Student: The target is a bacterial metal-sulfur cluster assembly factor: MANPTSEVIYDALTAVMDPELNLNIVDLGLIYDVKVDEKNEAHVIMTLTSMGCPMGQSIAKDVEQATLGIEGVKDVLVEVTFEPPWNMNMMSDFAKDALGIN

The starting design is a 76-residue minibinder: GRFVEWTPIDPNGRLTIFMQTPDFILYHSVDAEDAFHSPEARERVFRLLDRMESLLEPGDVEPLREIAELRRELRQ

The predicted pose of the binder on its target:
């Protein structure tokens, strides 16, 4: 049986898009941490670009589905937090370029 | 506001537990067979439910009712 790693989960999360910005959530810097325990339960700690984002539930569901799709992952917990608050410096250079932020 | 929901259980599917407050979201997915029949997996779900209750107020009647209903379903 495969033993999923945080790196494999991070890679899978690039398929999850922020529908307002049309960029993936990894490039946007929304993933704060990914943990996988000895029972192959994955815990994704993430944020949103703003506390009032109406798409939070939908994005969390997409994260769960992308993570659960990885061979060996048994269970998933997605936690969305605003501590620390997100800021634009958390984005990759690619995402900053795509949004015209230099 | 604060709310909780969980999916009706497909025997071959997932138990999904969702909680939202203004300040955070929890979205937990577990194998449904494990949640009902593995004491270890069920205990992990109960710990999540305990955490969720600790984040609610006594006046949050509907989300507390949802949590109580799931506890009853898991105890059988």
């Amino acid at each position: 049986m495969a033993n999923p790693t945080s790196e494999v989960i991070y890679d899978a999360l690039t398929a999850v898009m922020d529908p307002e910005l049309n960029l993936n959530i990894v490039d946007l810097g929304l993933i704060y941490d990914v943990k996988v325990d000895e029972k192959n339960e994955a815990h994704v700690i993430m944020t949103l670009t703003s506390m009032g984002c109406p798409m939070g539930q939908s994005i969390a569901k997409d994260v769960e589905q992308a993570t659960l799709g990885i061979e060996g992952v048994k269970d998933v917990l997605v936690e969305v937090t605003f501590e620390p608050p997100w800021n634009m410096n958390m984005m990759s250079d690619f995402a900053k370029d795509a949004l015209g932020i230099n | 506001g604060r709310f909780v929901e969980w999916t009706p259980i497909d025997p071959n599917g997932r138990l999904t537990i969702f909680m939202q407050t203004p300040d955070f979201i929890l979205y937990h997915s577990v194998d449904a067979e494990d949640a009902f029949h593995s004491p270890e997996a069920r205990e992990r779900v109960f710990r999540l439910l305990d955490r969720m209750e600790s984040l609610l107020e006594p006046g949050d009647v509907e989300p507390l009712r949802e949590i109580a209903e799931l506890r009853r379903e898991l105890r059988q």

How does it sit?

Tutor: Structures and outcomes here are all computed, not measured. The binder's third strand pairs with a target strand, with binder Ile25, Tyr27 and Ser29 making backbone hydrogen bonds to target Val80, Val78 and Val76. Their side chains face a target helix, while the binder's second helix offers Arg44 and Arg51 to acidic target residues.

Student: What does p.Pro22Leu + p.Phe24His + p.Arg51Tyr do to affinity? Binder Pro22 and Phe24 graze target Met51 and Val80, respectively, and Arg51 forms a salt bridge with target Glu79.

Tutor: It sharply lowers predicted affinity, and no reliable pose emerges. Losing the salt bridge may contribute, but the swaps can't be separated.

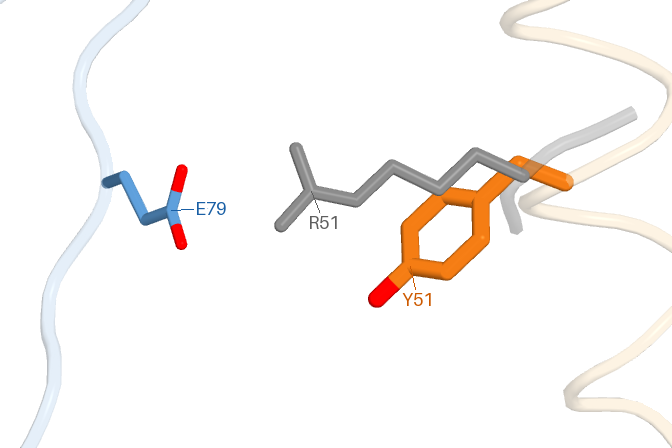
The p.Arg51Tyr swap beside target Glu79, overlaid on the earlier pose, with old side chains gray, new ones orange and target residues blue. In every panel, a dashed line is a polar contact in that particular model; the text counts only contacts that most of the models share.

Student: In which direction does p.Phe3Arg + p.His28Phe push binding? Phe3 has no steady contact; His28 hydrogen-bonds to target Glu41 and rests on Leu77.

Tutor: Upward, in the prediction, making this the best design so far. Arg3 hydrogen-bonds to target Gln57, and Phe28 covers target Asp75, Val76 and Leu77. Either gain might outweigh the bonds that binder Arg14 and Asp31 lose to Asp75.

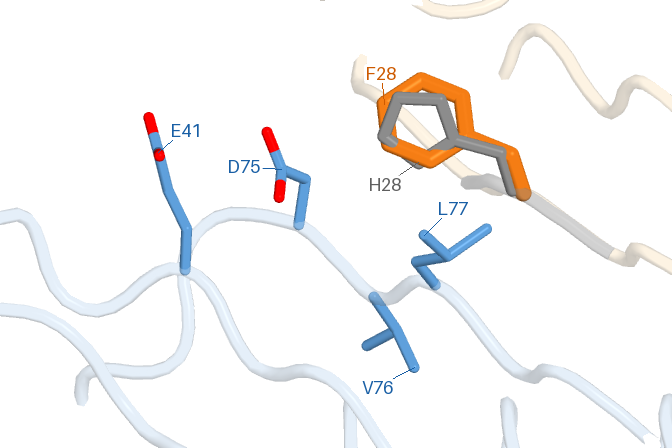
The p.His28Phe swap with target Glu41, Asp75, Val76 and Leu77.

Student: Building on that, does p.Asp23Glu + p.Phe24Lys gain or lose affinity? Asp23 brushes target Met51 and Val80 through Phe82; Phe24 now lies against target Glu79.

Tutor: It gains predicted affinity, and both swaps carry forward. Glu23 remains peripheral, while Lys24 keeps the packing on Glu79 and adds a salt bridge, the likelier source of the gain.

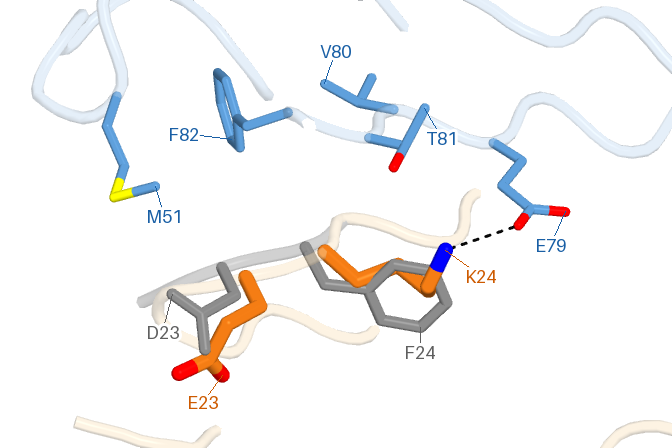
The p.Phe24Lys and p.Asp23Glu swaps with target Met51 and Glu79 through Phe82.

Student: If the best design so far acquires p.Arg14Glu + p.Lys24Gln, where does binding move? Besides Lys24's bridge, this involves Arg14, which pairs with target Glu64, touches Leu68 and hydrogen-bonds to Lys74's backbone.

Tutor: Steeply downward, most likely. Glu14 puts negative charge near target Glu64, and Gln24 only skims Glu79 and Val80. This acidic surface probably prefers positive partners.

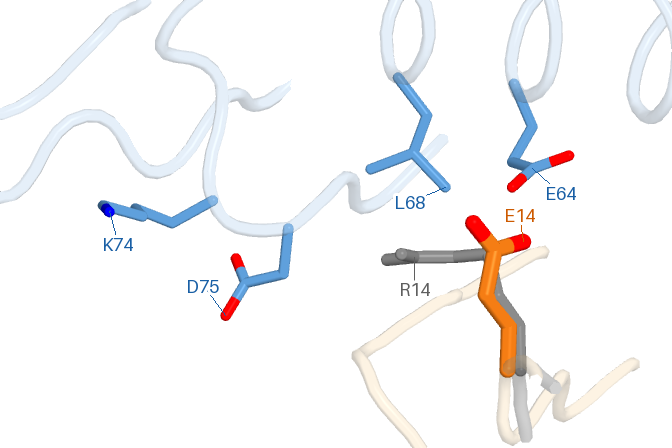
The p.Arg14Glu swap with target Glu64, Leu68, Lys74 and Asp75.

Student: Does p.Tyr27Lys + p.Arg44Tyr favour binding? Tyr27 lies on target Ala60, Lys61 and Glu64; Arg44 bridges to target Glu41 and Asp75.

Tutor: It strongly disfavours modelled binding. The pose shifts, and neither new residue holds a contact. Losing both ring packing and salt bridges plausibly unseats the binder.

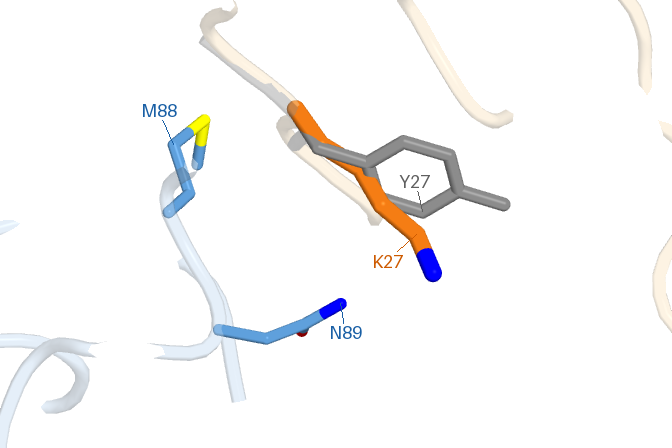
The p.Tyr27Lys swap with target Met88 and Asn89, the old binder overlaid on the new pose.

Student: Is p.Arg14Ala + p.Ile25Leu + p.Arg51Leu expected to increase affinity? The arginines pair with target Glu64 and Glu79, and Ile25 sits against target Gly56 and Val80.

Tutor: No, a large decrease is expected. Leu25 retains Val80 but leaves Gly56, while Ala14 and Leu51 make no lasting contact. The missing salt bridges are reasonable suspects.

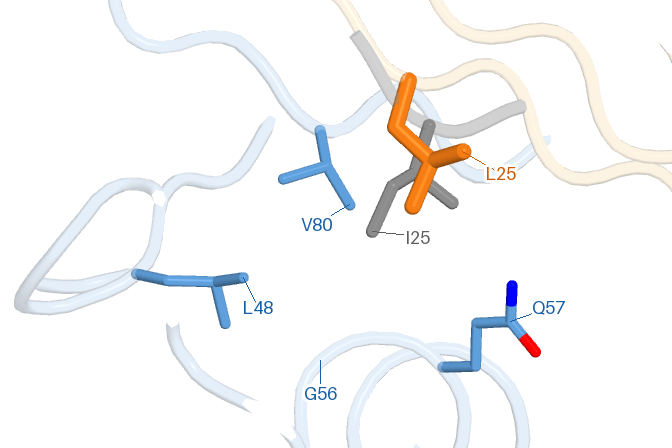
The p.Ile25Leu swap with target Leu48, Gly56, Gln57 and Val80.

Student: What does p.Arg14Pro + p.Arg44Gly do? Between them, these arginines engage target Glu64, Leu68, Lys74, Glu41 and Asp75.

Tutor: It lowers predicted affinity. Neither replacement holds on to the target. Beyond removing charge, proline in a strand and glycine in a helix could also unsettle the fold.

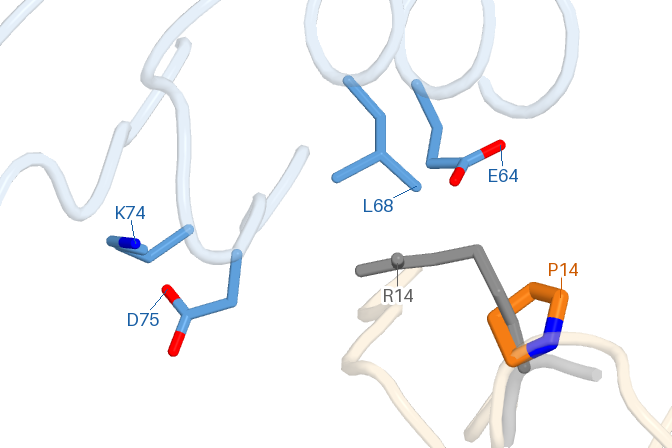
The p.Arg14Pro swap with target Glu64, Leu68, Lys74 and Asp75.

Student: Which way does p.Tyr27Lys + p.Val30Lys push binding? Tyr27 leans on the target helix, and Val30 on target Asp75.

Tutor: Far downward, by prediction, with no dependable pose. Both designs containing Lys27 fare badly, suggesting that a flexible, charged chain poorly replaces the ring beside target Lys61, though neither tests it alone.

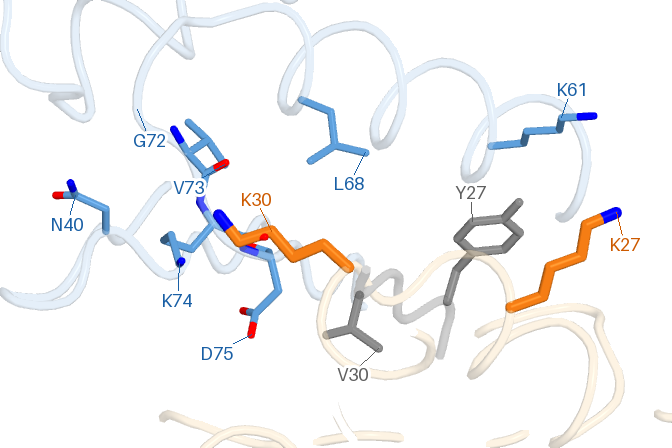
The p.Tyr27Lys and p.Val30Lys swaps overlaid on the earlier pose, with nearby target residues including Lys61, Lys74 and Asp75.

Student: Does p.Ile25Leu + p.Tyr27Trp + p.Phe28Gln gain or lose? Ile25 touches target Gly56 and Val80, Tyr27 the helix, and Phe28 target Asp75 through Leu77.

Tutor: It loses much predicted affinity. Yet Trp27 adds target Gln57 and a hydrogen bond to Glu64, Leu25 trades Gly56 for Gln57, and binder Arg14 and Gln20 gain polar contacts. Gln28 keeps only Leu77, which may matter, but the contacts don't explain so large a drop.

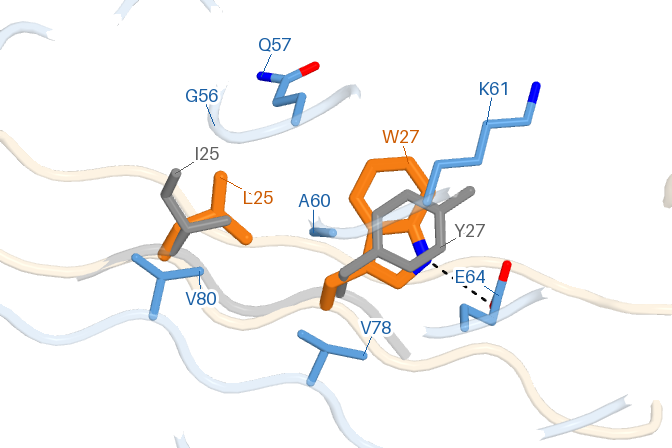
The p.Tyr27Trp and p.Ile25Leu swaps with target Gly56, Gln57, Ala60, Lys61, Glu64, Val78 and Val80.

Student: With p.Glu23Lys + p.Tyr27Phe + p.Phe28Ile, where would binding move? Glu23 grazes target Val80 through Phe82, while the rings rest on the target's helix and strand.

Tutor: Well downward, most likely. Lys23 stays marginal, Phe27 loses target Ala60, and Ile28 touches only Leu77. Binder Asp31 regains its Asp75 bond, but Arg47 approaches the like-charged target Lys39. Thinner packing may be responsible, again including a lost ring at position 28.

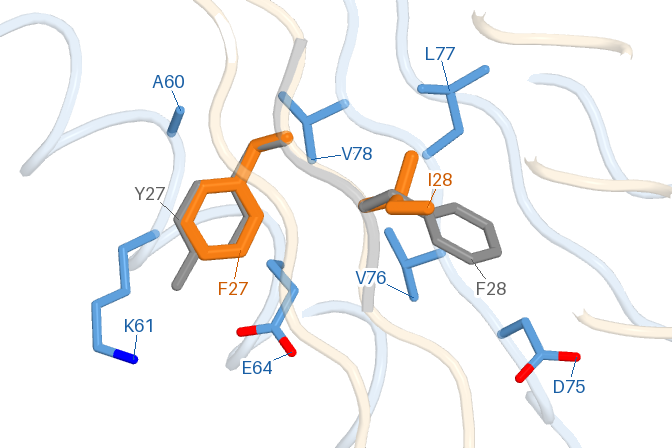
The p.Tyr27Phe and p.Phe28Ile swaps with target Ala60, Lys61, Glu64 and Asp75 through Val78.

Student: Does p.Ser29Tyr + p.Val30Arg favour or disfavour binding? Ser29 hydrogen-bonds to target Glu64 and Val76's backbone; Val30 touches target Asp75.

Tutor: It heavily disfavours predicted binding, leaving no trustworthy pose. These larger side chains may crowd the strand pairing.

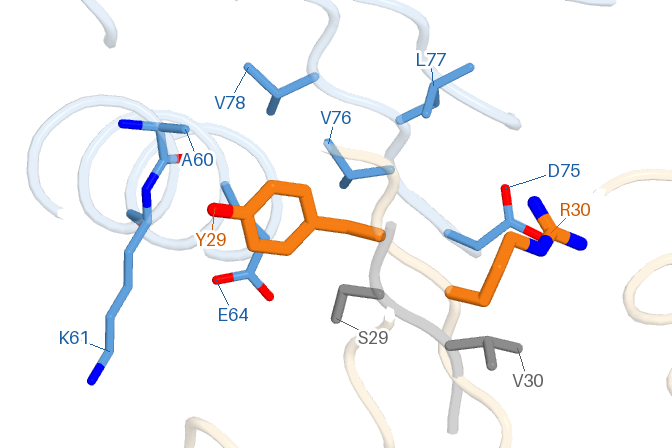
The p.Ser29Tyr and p.Val30Arg swaps overlaid on the earlier pose, with target Ala60, Lys61, Glu64 and Asp75 through Val78.

Student: Is an increase expected from p.Arg3Tyr + p.Leu26Phe + p.Phe28Tyr? Arg3 bonds to target Gln57, Leu26 touches Leu77 and Glu79, and Phe28 spans Asp75 through Leu77.

Tutor: Yes, an increase is expected, and this becomes the best design so far. Tyr3 has no steady partner, and Phe26 rests on Glu79. Tyr28 packs against target Val76 and Leu77 while hydrogen-bonding to Glu41, plausibly suiting this partly greasy, partly acidic patch. Binder Arg14 and Asp31 also recover Asp75, and Lys24 reaches target Thr81, so credit stays shared.

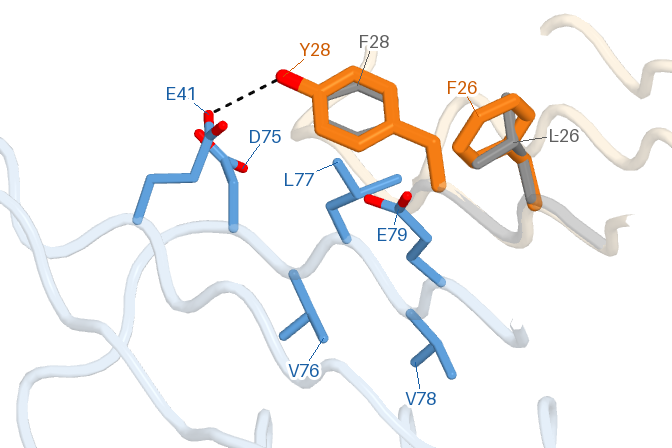
The p.Phe28Tyr and p.Leu26Phe swaps with target Glu41 and Asp75 through Glu79.

Student: What does p.Tyr28Glu + p.Asp31Asn do to that design? Tyr28 has those contacts, and Asp31's backbone bonds to target Asp75.

Tutor: It lowers predicted affinity. Asn31 preserves the backbone bond, but Glu28 loses target Glu41 and hardly reaches Val76 and Leu77, making the missing ring the likelier cause.

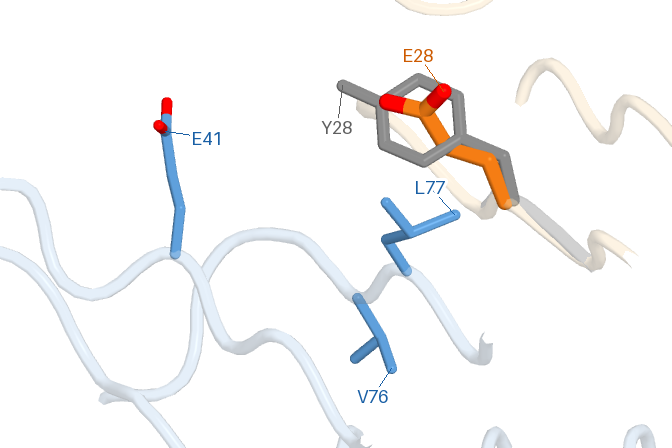
The p.Tyr28Glu swap with target Glu41, Val76 and Leu77.

Student: Which way does p.Leu48Phe + p.Arg51Tyr push binding? Binder Leu48 touches target Leu77, and Arg51 pairs with Glu79.

Tutor: Downward, in the model. Phe48 keeps Leu77, which binder Phe26 now touches too, but Tyr51 finds no stable partner. Binder Tyr28 also loses Glu41, and Lys24 its packing on Glu79. Extra bulk apparently cannot replace those interactions.

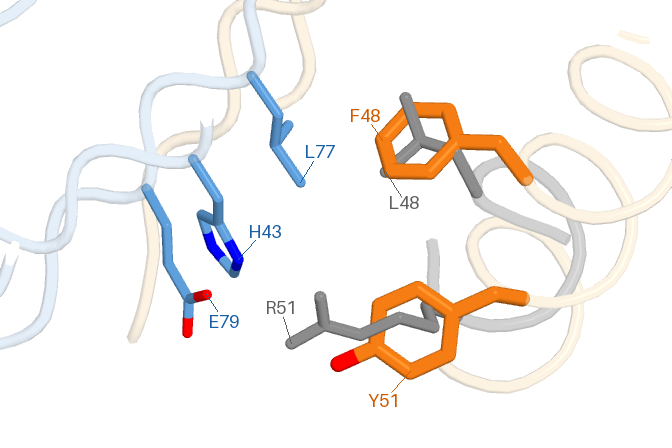
The p.Leu48Phe and p.Arg51Tyr swaps with target His43, Leu77 and Glu79.

Student: Does p.Phe18Tyr + p.Lys24Val gain or lose affinity? Phe18 lies on target Gln57; Lys24 bridges to Glu79 and touches Thr81.

Tutor: It loses predicted affinity. Tyr18 maintains its contact, whereas short, neutral Val24 just brushes Glu79 and Val80. That points again to the lysine's charge and reach.

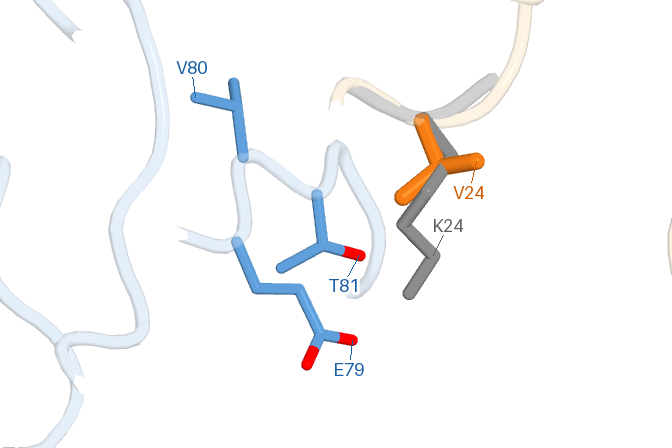
The p.Lys24Val swap with target Glu79, Val80 and Thr81.

Student: Where would p.Asp34Glu + p.Glu40Tyr move binding? Asp34 pairs with target Lys74, close to Asp75, and Glu40 with target Lys39.

Tutor: Downward, most likely. Glu34 loses contact, while Tyr40 lies on Lys39 and bonds to Glu41. Binder Tyr28 switches from Glu41 to Asp75, which Arg14 releases. The new contacts probably don't repay the lost salt bridges.

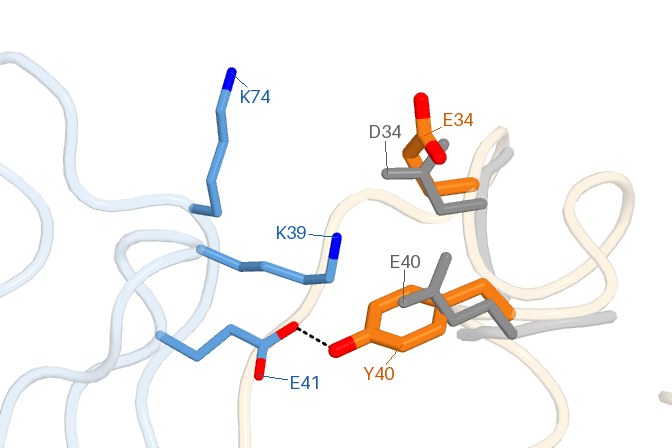
The p.Glu40Tyr and p.Asp34Glu swaps with target Lys39, Glu41 and Lys74.

Student: Does p.Phe26Asn + p.Ser29His favour binding? Phe26 rests on target Glu79, and Ser29 bonds to Glu64 and Val76.

Tutor: It strongly disfavours predicted binding, and no credible pose forms. Like tyrosine, histidine may be too large at position 29, although asparagine could also weaken the binder's strand.

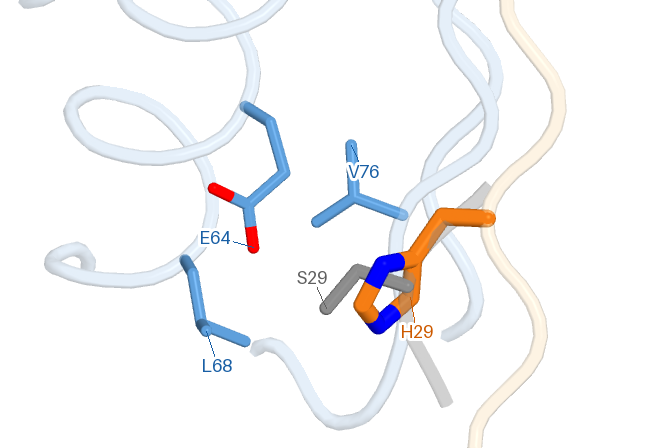
The p.Ser29His swap overlaid on the earlier pose, with target Glu64, Leu68 and Val76.

Student: Which design is best overall?

Tutor: The one carrying p.Phe3Tyr + p.Asp23Glu + p.Phe24Lys + p.Leu26Phe + p.His28Tyr, predicted to bind far better than the start, with a confidently modelled interface: GRYVEWTPIDPNGRLTIFMQTPEKIFYYSVDAEDAFHSPEARERVFRLLDRMESLLEPGDVEPLREIAELRRELRQ

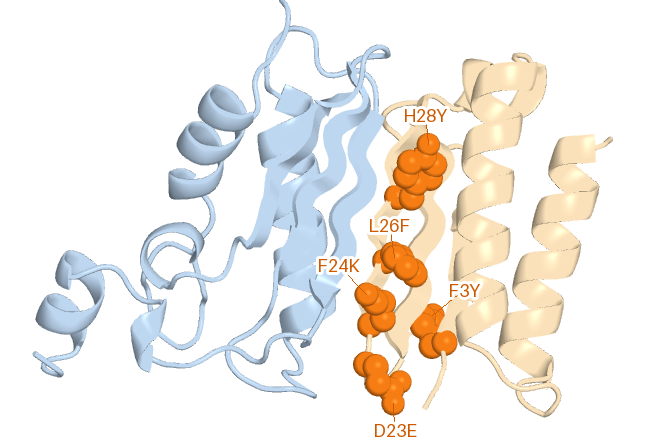
The final complex, target pale blue and binder pale orange, with side chains that differ from the start as orange spheres.

Student: So what does this target want?

Tutor: The predictions favour a strand paired with target Val76 through Val80, carrying Ile25 against Val80, Tyr27 against the helix, small, polar Ser29 beside Glu64, and compact Val30. Position 28 seems to suit a ring over target Leu77, with tyrosine also reaching Glu41.

Around that strand, they favour positive binder residues facing target acids: Lys24 and Arg51 at Glu79, Arg44 at Glu41 and Asp75, and Arg14 near Glu64 and Asp75. Binder Asp34 and Glu40 answer target Lys74 and Lys39. They disfavour removing those charges, replacing Tyr27, dropping the ring at 28, or enlarging 29 and 30. Since every swap comes with others, each positional preference remains an inference.